# Mutating a nanobody against an acyl carrier protein

The target was an acyl carrier protein from Flavobacterium: MNKQETIQELKAIVKPYILNQEAFDSLTEDTDFINDLKINSANLVDVILDIEEKYNILIDNESMERMINVKAAMAIIETKLAEKSSESPEK

The starting nanobody, numbered sequentially along its chain: EVQLVESGGGQVETGGSLRLSCQASGSVSSILRMAWFRQRPGKEREFVATILMEDGSTTYGSSVKGRFTISRDNAKSTVYLQMNSLKPEDTAVYYCYARGRSSQSWGQGTQVTVSS

Predicted structure:
């Protein structure tokens, strides 16, 4: 998985929900969605559903609860993409 | 593919209740998650509630938690949104969403209007 590409994709996904532009402009793997970007906790569910749509993956409720920063989001995406690939090929 | 049809919208007074339905058709066995979103006038679409079809677990948006309940009918590919203690700010077009492993579908929406 390309980290830099995934980070840019995540930046686009979170952009509509952020309230801290400075943290968004300098976003890194360690950037916290709520504490740094100031995303409302209810809107974090919106981010997760947008991620599901973007990557065509399913993020279970336990994973949603662990998605606190960019690094966690990338790890969850990588895991769910791997699970999707190990099922059947697209048919 | 999955097609979604919402119903149950309408006009209700503040403090009232409505029950929305979303019936899925087509490749319904592929559905893993269903959800409700809403779009208030002049606002972006926002999350309301979601349910995982496998175990029935649910999550809600903070503005509706404790007032709205998402549920499912295991015999039909249908989910419901019970909306209680409605407020004027709940006025919106409510959209049904369904998600499978590699696919997603949106309904056309149903209008809910809460009058004071």
């Amino acid at each position: 998985m390309n980290k830099q590409e995934t980070i840019q994709e995540l930046k686009a996904i979170v952009k509509p929900y952020i309230l801290n532009q400075e943290a968004f402009d300098s976003l890194t793997e360690d950037t916290d969605f709520i504490n740094d970007l100031k995303i409302n906790s209810a809107n974090l569910v919106d981010v997760i559903l947008d991620i599901e749509e973007k990557y065509n993956i399913l993020i279970d409720n336990e994973s949603m609860e662990r998605m606190i920063n960019v690094k966690a989001a990338m790890a969850i995406i990588e895991t769910k993409l791997a699970e999707k690939s190990s099922e059947s090929p697209e048919k | 593919e999955v097609q979604l049809v919402e119903s149950g919208g309408g006009q209700v007074e503040t403090g009232g209740s409505l029950r929305l339905s979303c019936q899925a058709s087509g490749s319904v066995s592929s559905i893993l998650r269903m959800a409700w979103f809403r779009q208030r006038p002049g606002k972006e679409r926002e999350f309301v509630a979601t349910i995982l079809m496998e175990d029935g677990s649910t999550t809600y948006g903070s503005s509706v938690k404790g007032r709205f309940t998402i549920s499912r009918d295991n015999a039909k590919s249908t989910v419901y949104l019970q909306m209680n203690s409605l407020k004027p700010e709940d006025t919106a077009v409510y959209y049904c969403y369904a998600r499978g492993r590699s696919s997603q579908s949106w309904g056309q929406g149903t209008q809910v209007t809460v009058s004071s």

However plausible they look, all the structures and binding effects here were computed rather than measured.

1. With L52F/S103R/Q104K, the binder was predicted to grip more loosely than the starting design, which remained the baseline. In CDR2, Leu52 had rested against the target's Leu58 and Asp60. In CDR3, Ser103 had hydrogen-bonded through its backbone to target Asn56, and Gln104 had touched target Glu53. The bulkier variant could not be placed reliably, leaving the cause open.

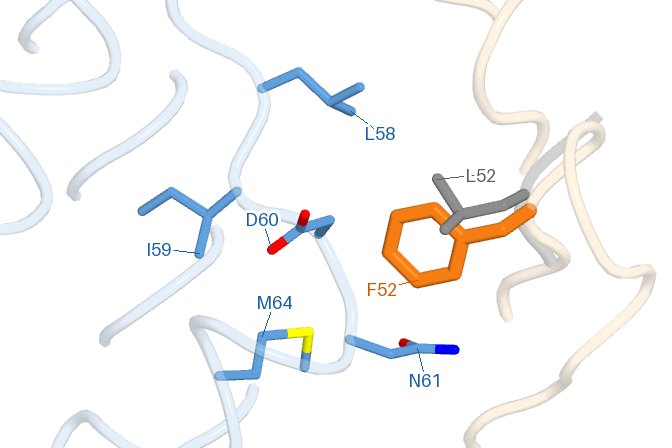
L52F near target Leu58 and Asp60, with the old side chain gray, the new one orange and target residues blue. Dashes in these pictures mark polar contacts in a single prediction; the text follows the consensus of the predictions, so the two can differ.

2. R33E/L52M/S102E seemed to hurt predicted binding. Arg33, in CDR1, had formed a salt bridge with the target's Glu52 and a hydrogen bond to its Ile59 backbone. The new pose was uncertain, but glutamate would plausibly repel Glu52. The changes at Leu52 and Ser102, another backbone partner of target Asn56, could also have contributed.

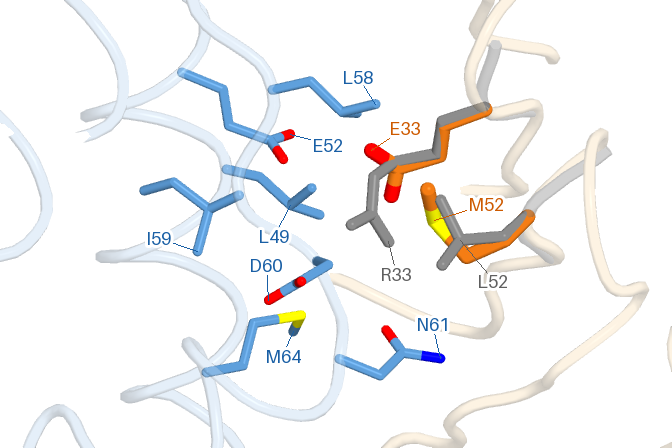
R33E and L52M overlaid on the earlier pose, near target Glu52, Leu58 and Asp60.

3. The computed outcome of L32Y/L52I/S102A was a less stable complex. Both Leu32, in CDR1, and Leu52 had leaned on the target's Leu58. Tyrosine may have been too large for that spot, but without a dependable pose no single mutation could be blamed.

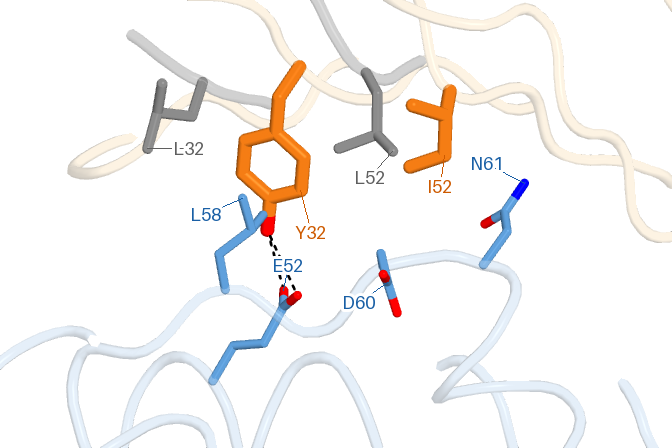
L32Y and L52I near target Leu58 and Asp60.

4. Once R99L/S102Y/S103T was made, the modelled grip loosened. Arg99, in CDR3, had hydrogen-bonded to the target's Asn56 and to the backbone of Glu52, Asn56 and Ile57. Leucine cannot make those side-chain bonds, but both serines bonded to Asn56 changed too, and the unresolved pose could not separate the effects.

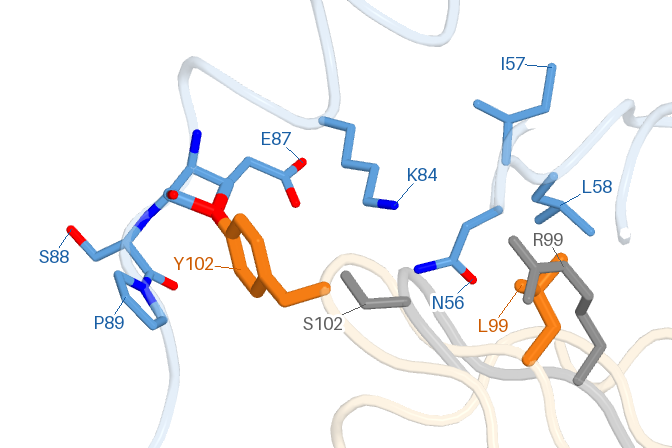
R99L and S102Y near target Asn56, Ile57 and Leu58.

5. L52Q/R99Y/S103Y also appeared to hurt in the prediction, and gave no trustworthy pose. Glutamine put a polar group where Leu52 had met the target's greasy Leu58, while the tyrosines replaced two partners of target Asn56. Poorer hydrophobic contact or crowding could have been responsible.

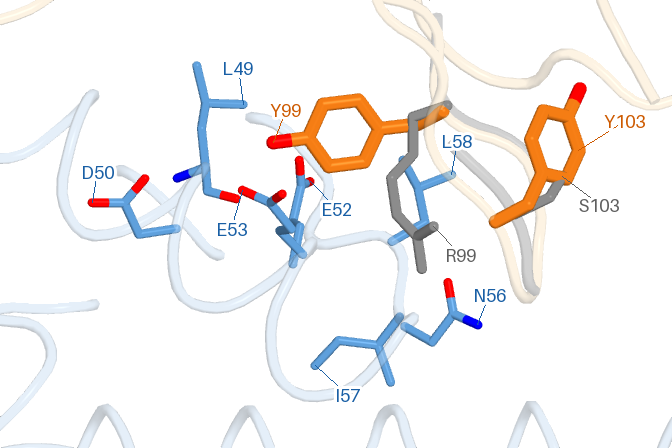
R99Y and S103Y overlaid on the earlier pose, near target Glu52, Glu53 and Asn56.

6. L52I/S57A/R101Y was predicted to stabilize the complex and became the baseline. In CDR3, Tyr101 gave up arginine's salt bridge to target Glu87 but stayed against Lys84, perhaps a better neighbor for a neutral ring than for another positive charge. Ile52 only grazed target Asp60 and Asn61, and Ala57 lost serine's hydrogen bond to Asn61. Elsewhere, the binder's Thr59 gained contact with target Val45 and Gln104 bonded to Glu53, while Ser102 and Ser103 lost their bonds to Asn56. These trades did not clearly explain the gain.

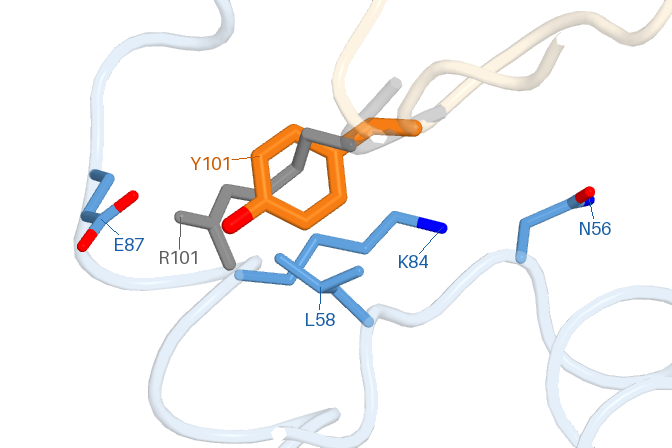
R101Y near target Lys84 and Glu87.

7. With S29E/Y101K, the binder was expected to hold far more loosely than the new baseline. Ser29, in CDR1, had made no lasting contact, whereas Tyr101 had lain against target Lys84. Losing the ring and pairing two lysines was a plausible cause, though no clear pose emerged to support it.

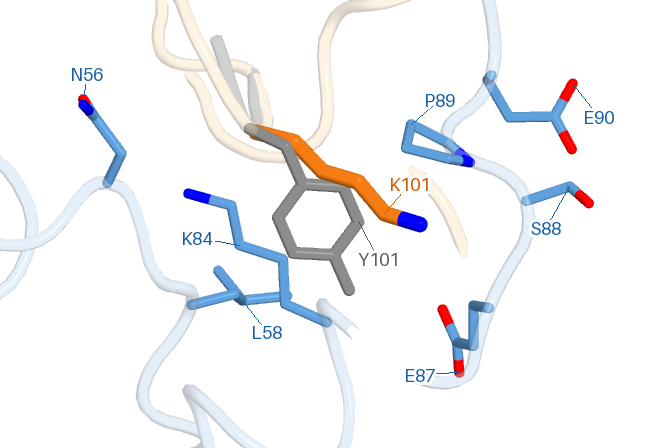
Y101K overlaid on the earlier pose, near target Lys84 and Glu87.

8. R33Q/T59D seemed to hurt predicted binding badly, leaving the placement uncertain. Arg33 had touched the target's Leu49 and Leu58 while pairing with Glu52, and glutamine cannot form that salt bridge. In CDR2, Thr59 had touched target Val45 and bonded to Asn61. Aspartate probably suited both the valine and this acidic target poorly.

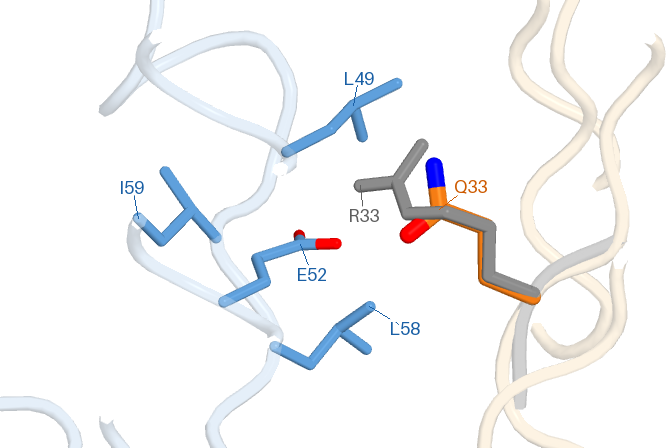
R33Q overlaid on the earlier pose, near target Leu49, Glu52 and Leu58.

9. The modelled outcome of S29E/S30R/L32Q was a much less stable complex, with no convincing pose. Of these CDR1 residues, only Leu32 had steadily touched the target, at Leu58. Making it polar may have spoiled that contact, though the new charges could also have disturbed the loop.

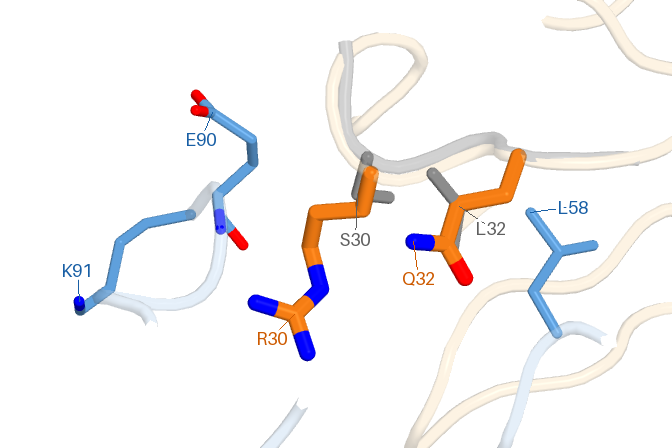
L32Q and S30R overlaid on the earlier pose, with target Leu58, Glu90 and Lys91.

10. Once S30D/T58L/T59L was made, the predicted grip weakened. Ser30 had no steady partner, but both CDR2 threonines had hydrogen-bonded to target Asn61, Thr58 through its backbone. Leucine at 59 might have suited target Val45, yet it lacks threonine's hydroxyl. The pose was too uncertain to say whether that mattered.

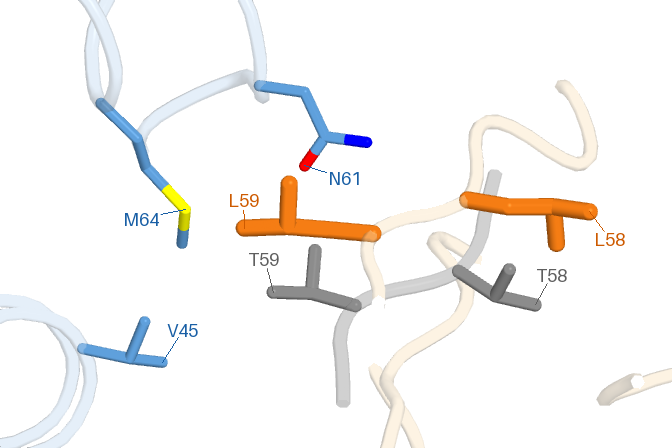
T59L and T58L near target Val45, Asn61 and Met64.

11. L32G/Y101G looked very harmful in the prediction and could not be positioned with confidence. It removed the side chains that had met target Leu58 and Lys84. The glycines probably sacrificed contact surface and made both loops floppier.

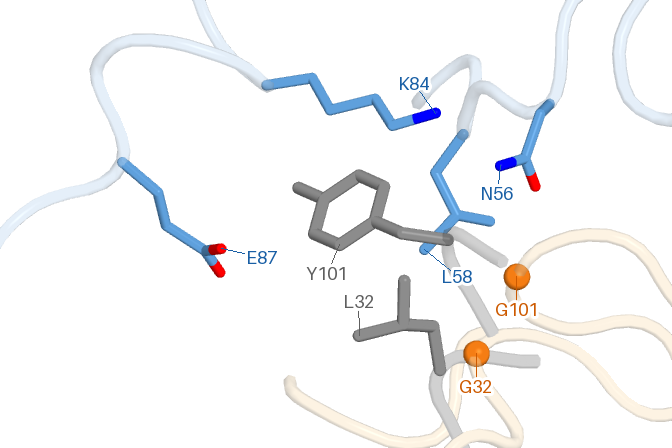
Y101G and L32G near target Leu58 and Lys84.

12. R99L/G100L/Q104I was computed to stabilize the complex greatly and became the baseline. Leu99 lost arginine's hydrogen bonds but lay against the target's Glu52 and Leu58. Leu100 brushed target Asn56, where glycine had made no steady contact, and Ile104 stayed against Glu53 without glutamine's hydrogen bond. Burying hydrophobic surface may have outweighed the lost bonds. R99L had also been in the unsuccessful step 4, so its value may have depended on its neighbors.

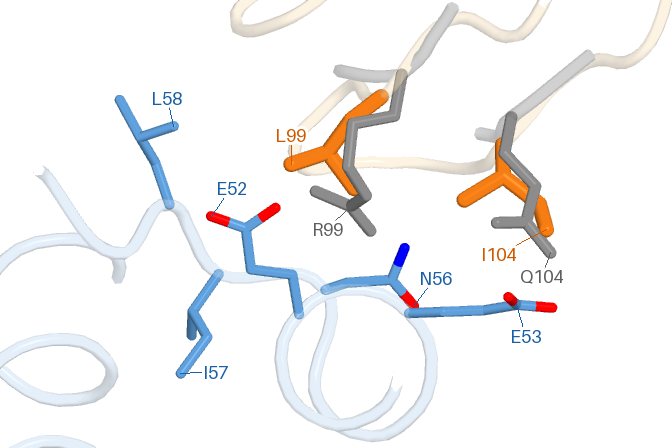
R99L and Q104I near target Glu52, Glu53 and Leu58.

13. With L32T/Y101K/I104Y, the expected grip was far looser than the baseline's, and the pose was unclear. Tyr101 by now touched the target's Ile57, Lys84 and Glu87, and lysine was probably a poor substitute for its broad ring. Threonine also offered less to target Leu58, while tyrosine added bulk beside Glu53.

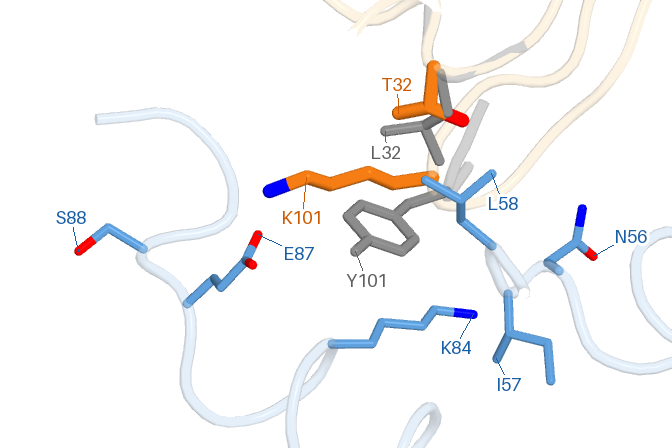
Y101K and L32T overlaid on the earlier pose, near target Ile57, Leu58 and Lys84.

14. L100G/Y101R/S103T seemed to do severe harm to predicted binding. Arg101 merely skimmed target Asn56, losing tyrosine's contacts with Ile57, Lys84 and Glu87 without recovering the original salt bridge. Gly100 and Thr103 lost their predecessors' light touch on Asn56. This stretch of CDR3 had largely let go, which likely explained the drop.

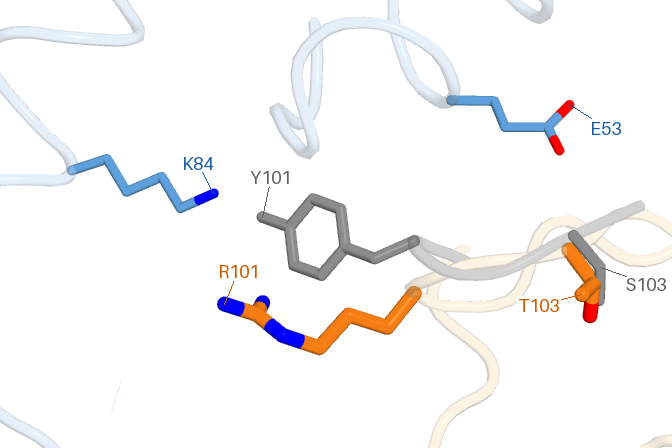
Y101R and S103T with the old binder overlaid on the new pose, alongside target Glu53 and Lys84.

15. The predicted outcome of I52L/Y101Q/S103A was strong destabilization, without a reliable pose. Ile52 had settled against target Leu58 and Asp60, and Ser103 had only grazed Asn56. Those mutations were chemically mild, making the loss of the Tyr101 ring the likelier cause.

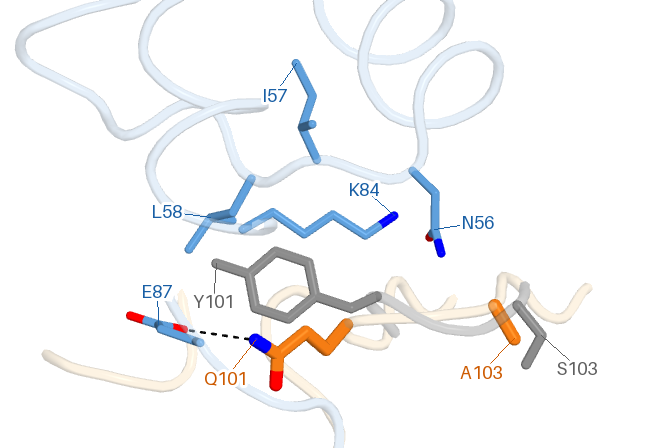
Y101Q and S103A near target Asn56, Ile57 and Lys84.

16. Once I52F/Y101E was made, the modelled hold was much weaker and the placement doubtful. Glutamate might have paired with target Lys84, but it also replaced the ring with a negative charge near Glu87. Phenylalanine at 52, tried in step 1 too, may have crowded target Leu58 and Asp60.

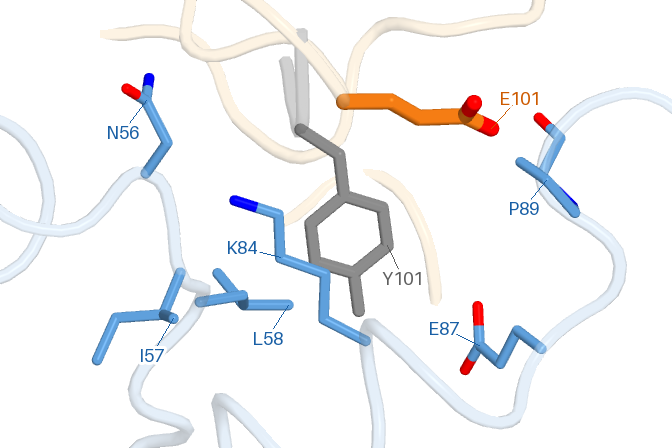
Y101E overlaid on the earlier pose, near target Ile57, Lys84 and Glu87.

17. Y97K/S103G seemed to help predicted binding and became the baseline. Tyr97, at the base of CDR3, had brushed target Leu49 and Glu53, and lysine brushed only Glu53. Gly103 grazed target Asn56 just as serine had. Such faint contacts explained little, though a positive charge may have suited the acidic surface, or glycine may have eased the loop's turn.

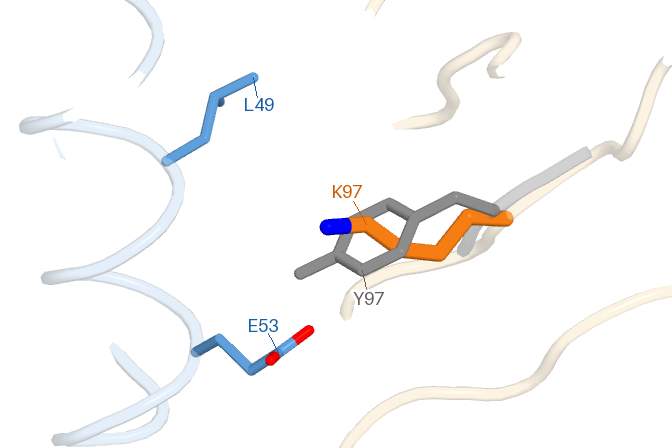
Y97K near target Leu49 and Glu53.

18. I52L/L99G/Y101S was predicted to destabilize the complex severely, and no firm pose emerged. Besides reshaping the binder's contact with target Leu58 and Asp60, it removed Leu99 from Glu52 and Leu58 and took the Tyr101 ring away from Ile57, Lys84 and Glu87. Glycine and serine were probably too small to fill those spaces.

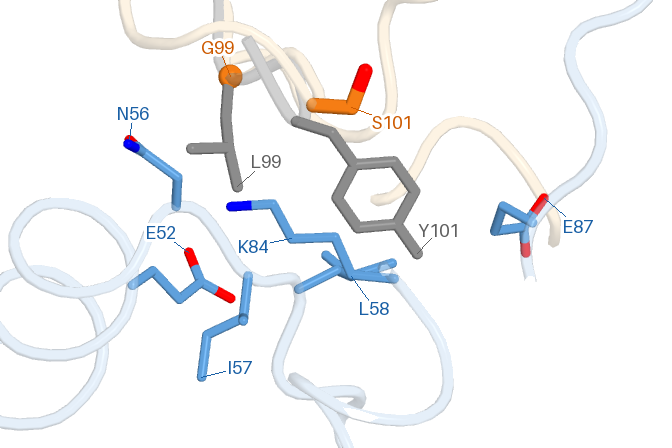
Y101S and L99G overlaid on the earlier pose, near target Glu52, Leu58 and Lys84.

The best design came from step 17 and carried L52I/S57A/Y97K/R99L/G100L/R101Y/S103G/Q104I. It had a confidently modelled interface and was predicted to bind far better than the start.

Its sequence was: EVQLVESGGGQVETGGSLRLSCQASGSVSSILRMAWFRQRPGKEREFVATIIMEDGATTYGSSVKGRFTISRDNAKSTVYLQMNSLKPEDTAVYYCKALLYSGISWGQGTQVTVSS

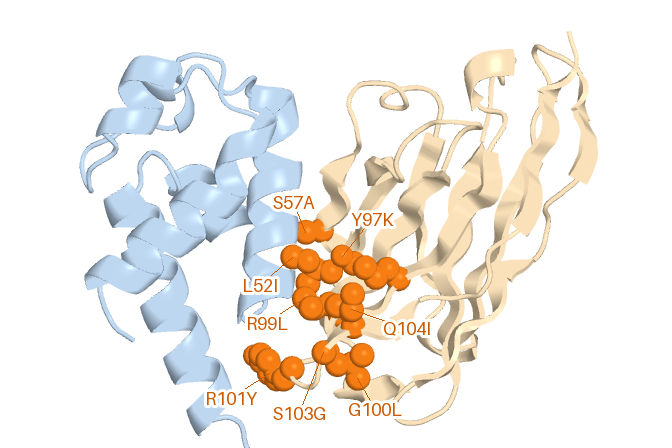
The whole final complex, with the target pale blue, the binder pale orange and side chains that differ from the start as orange spheres.

The predictions favored a binder that surrounded the target's Leu58 with aliphatic side chains, namely Leu32, Ile52 and Leu99, and kept the positive Arg33 paired with target Glu52. They also favored an aromatic Tyr101 against target Ile57, Lys84 and Glu87. The binder's framework Phe47, never mutated, covered target Val45 and Leu49, with Thr59 also on Val45 and Ile104 on Glu53. Leu100, Lys97 and Gly103 were peripheral but came with predicted gains.

The predictions disfavored designs that removed the positive charge at binder position 33, replaced Leu32 or Thr59, or swapped Tyr101 for a small or non-aromatic side chain. Every step combined mutations, so these preferences remain inferences. Overall, they pointed to close hydrophobic contact around a retained salt bridge, even at the cost of several hydrogen bonds.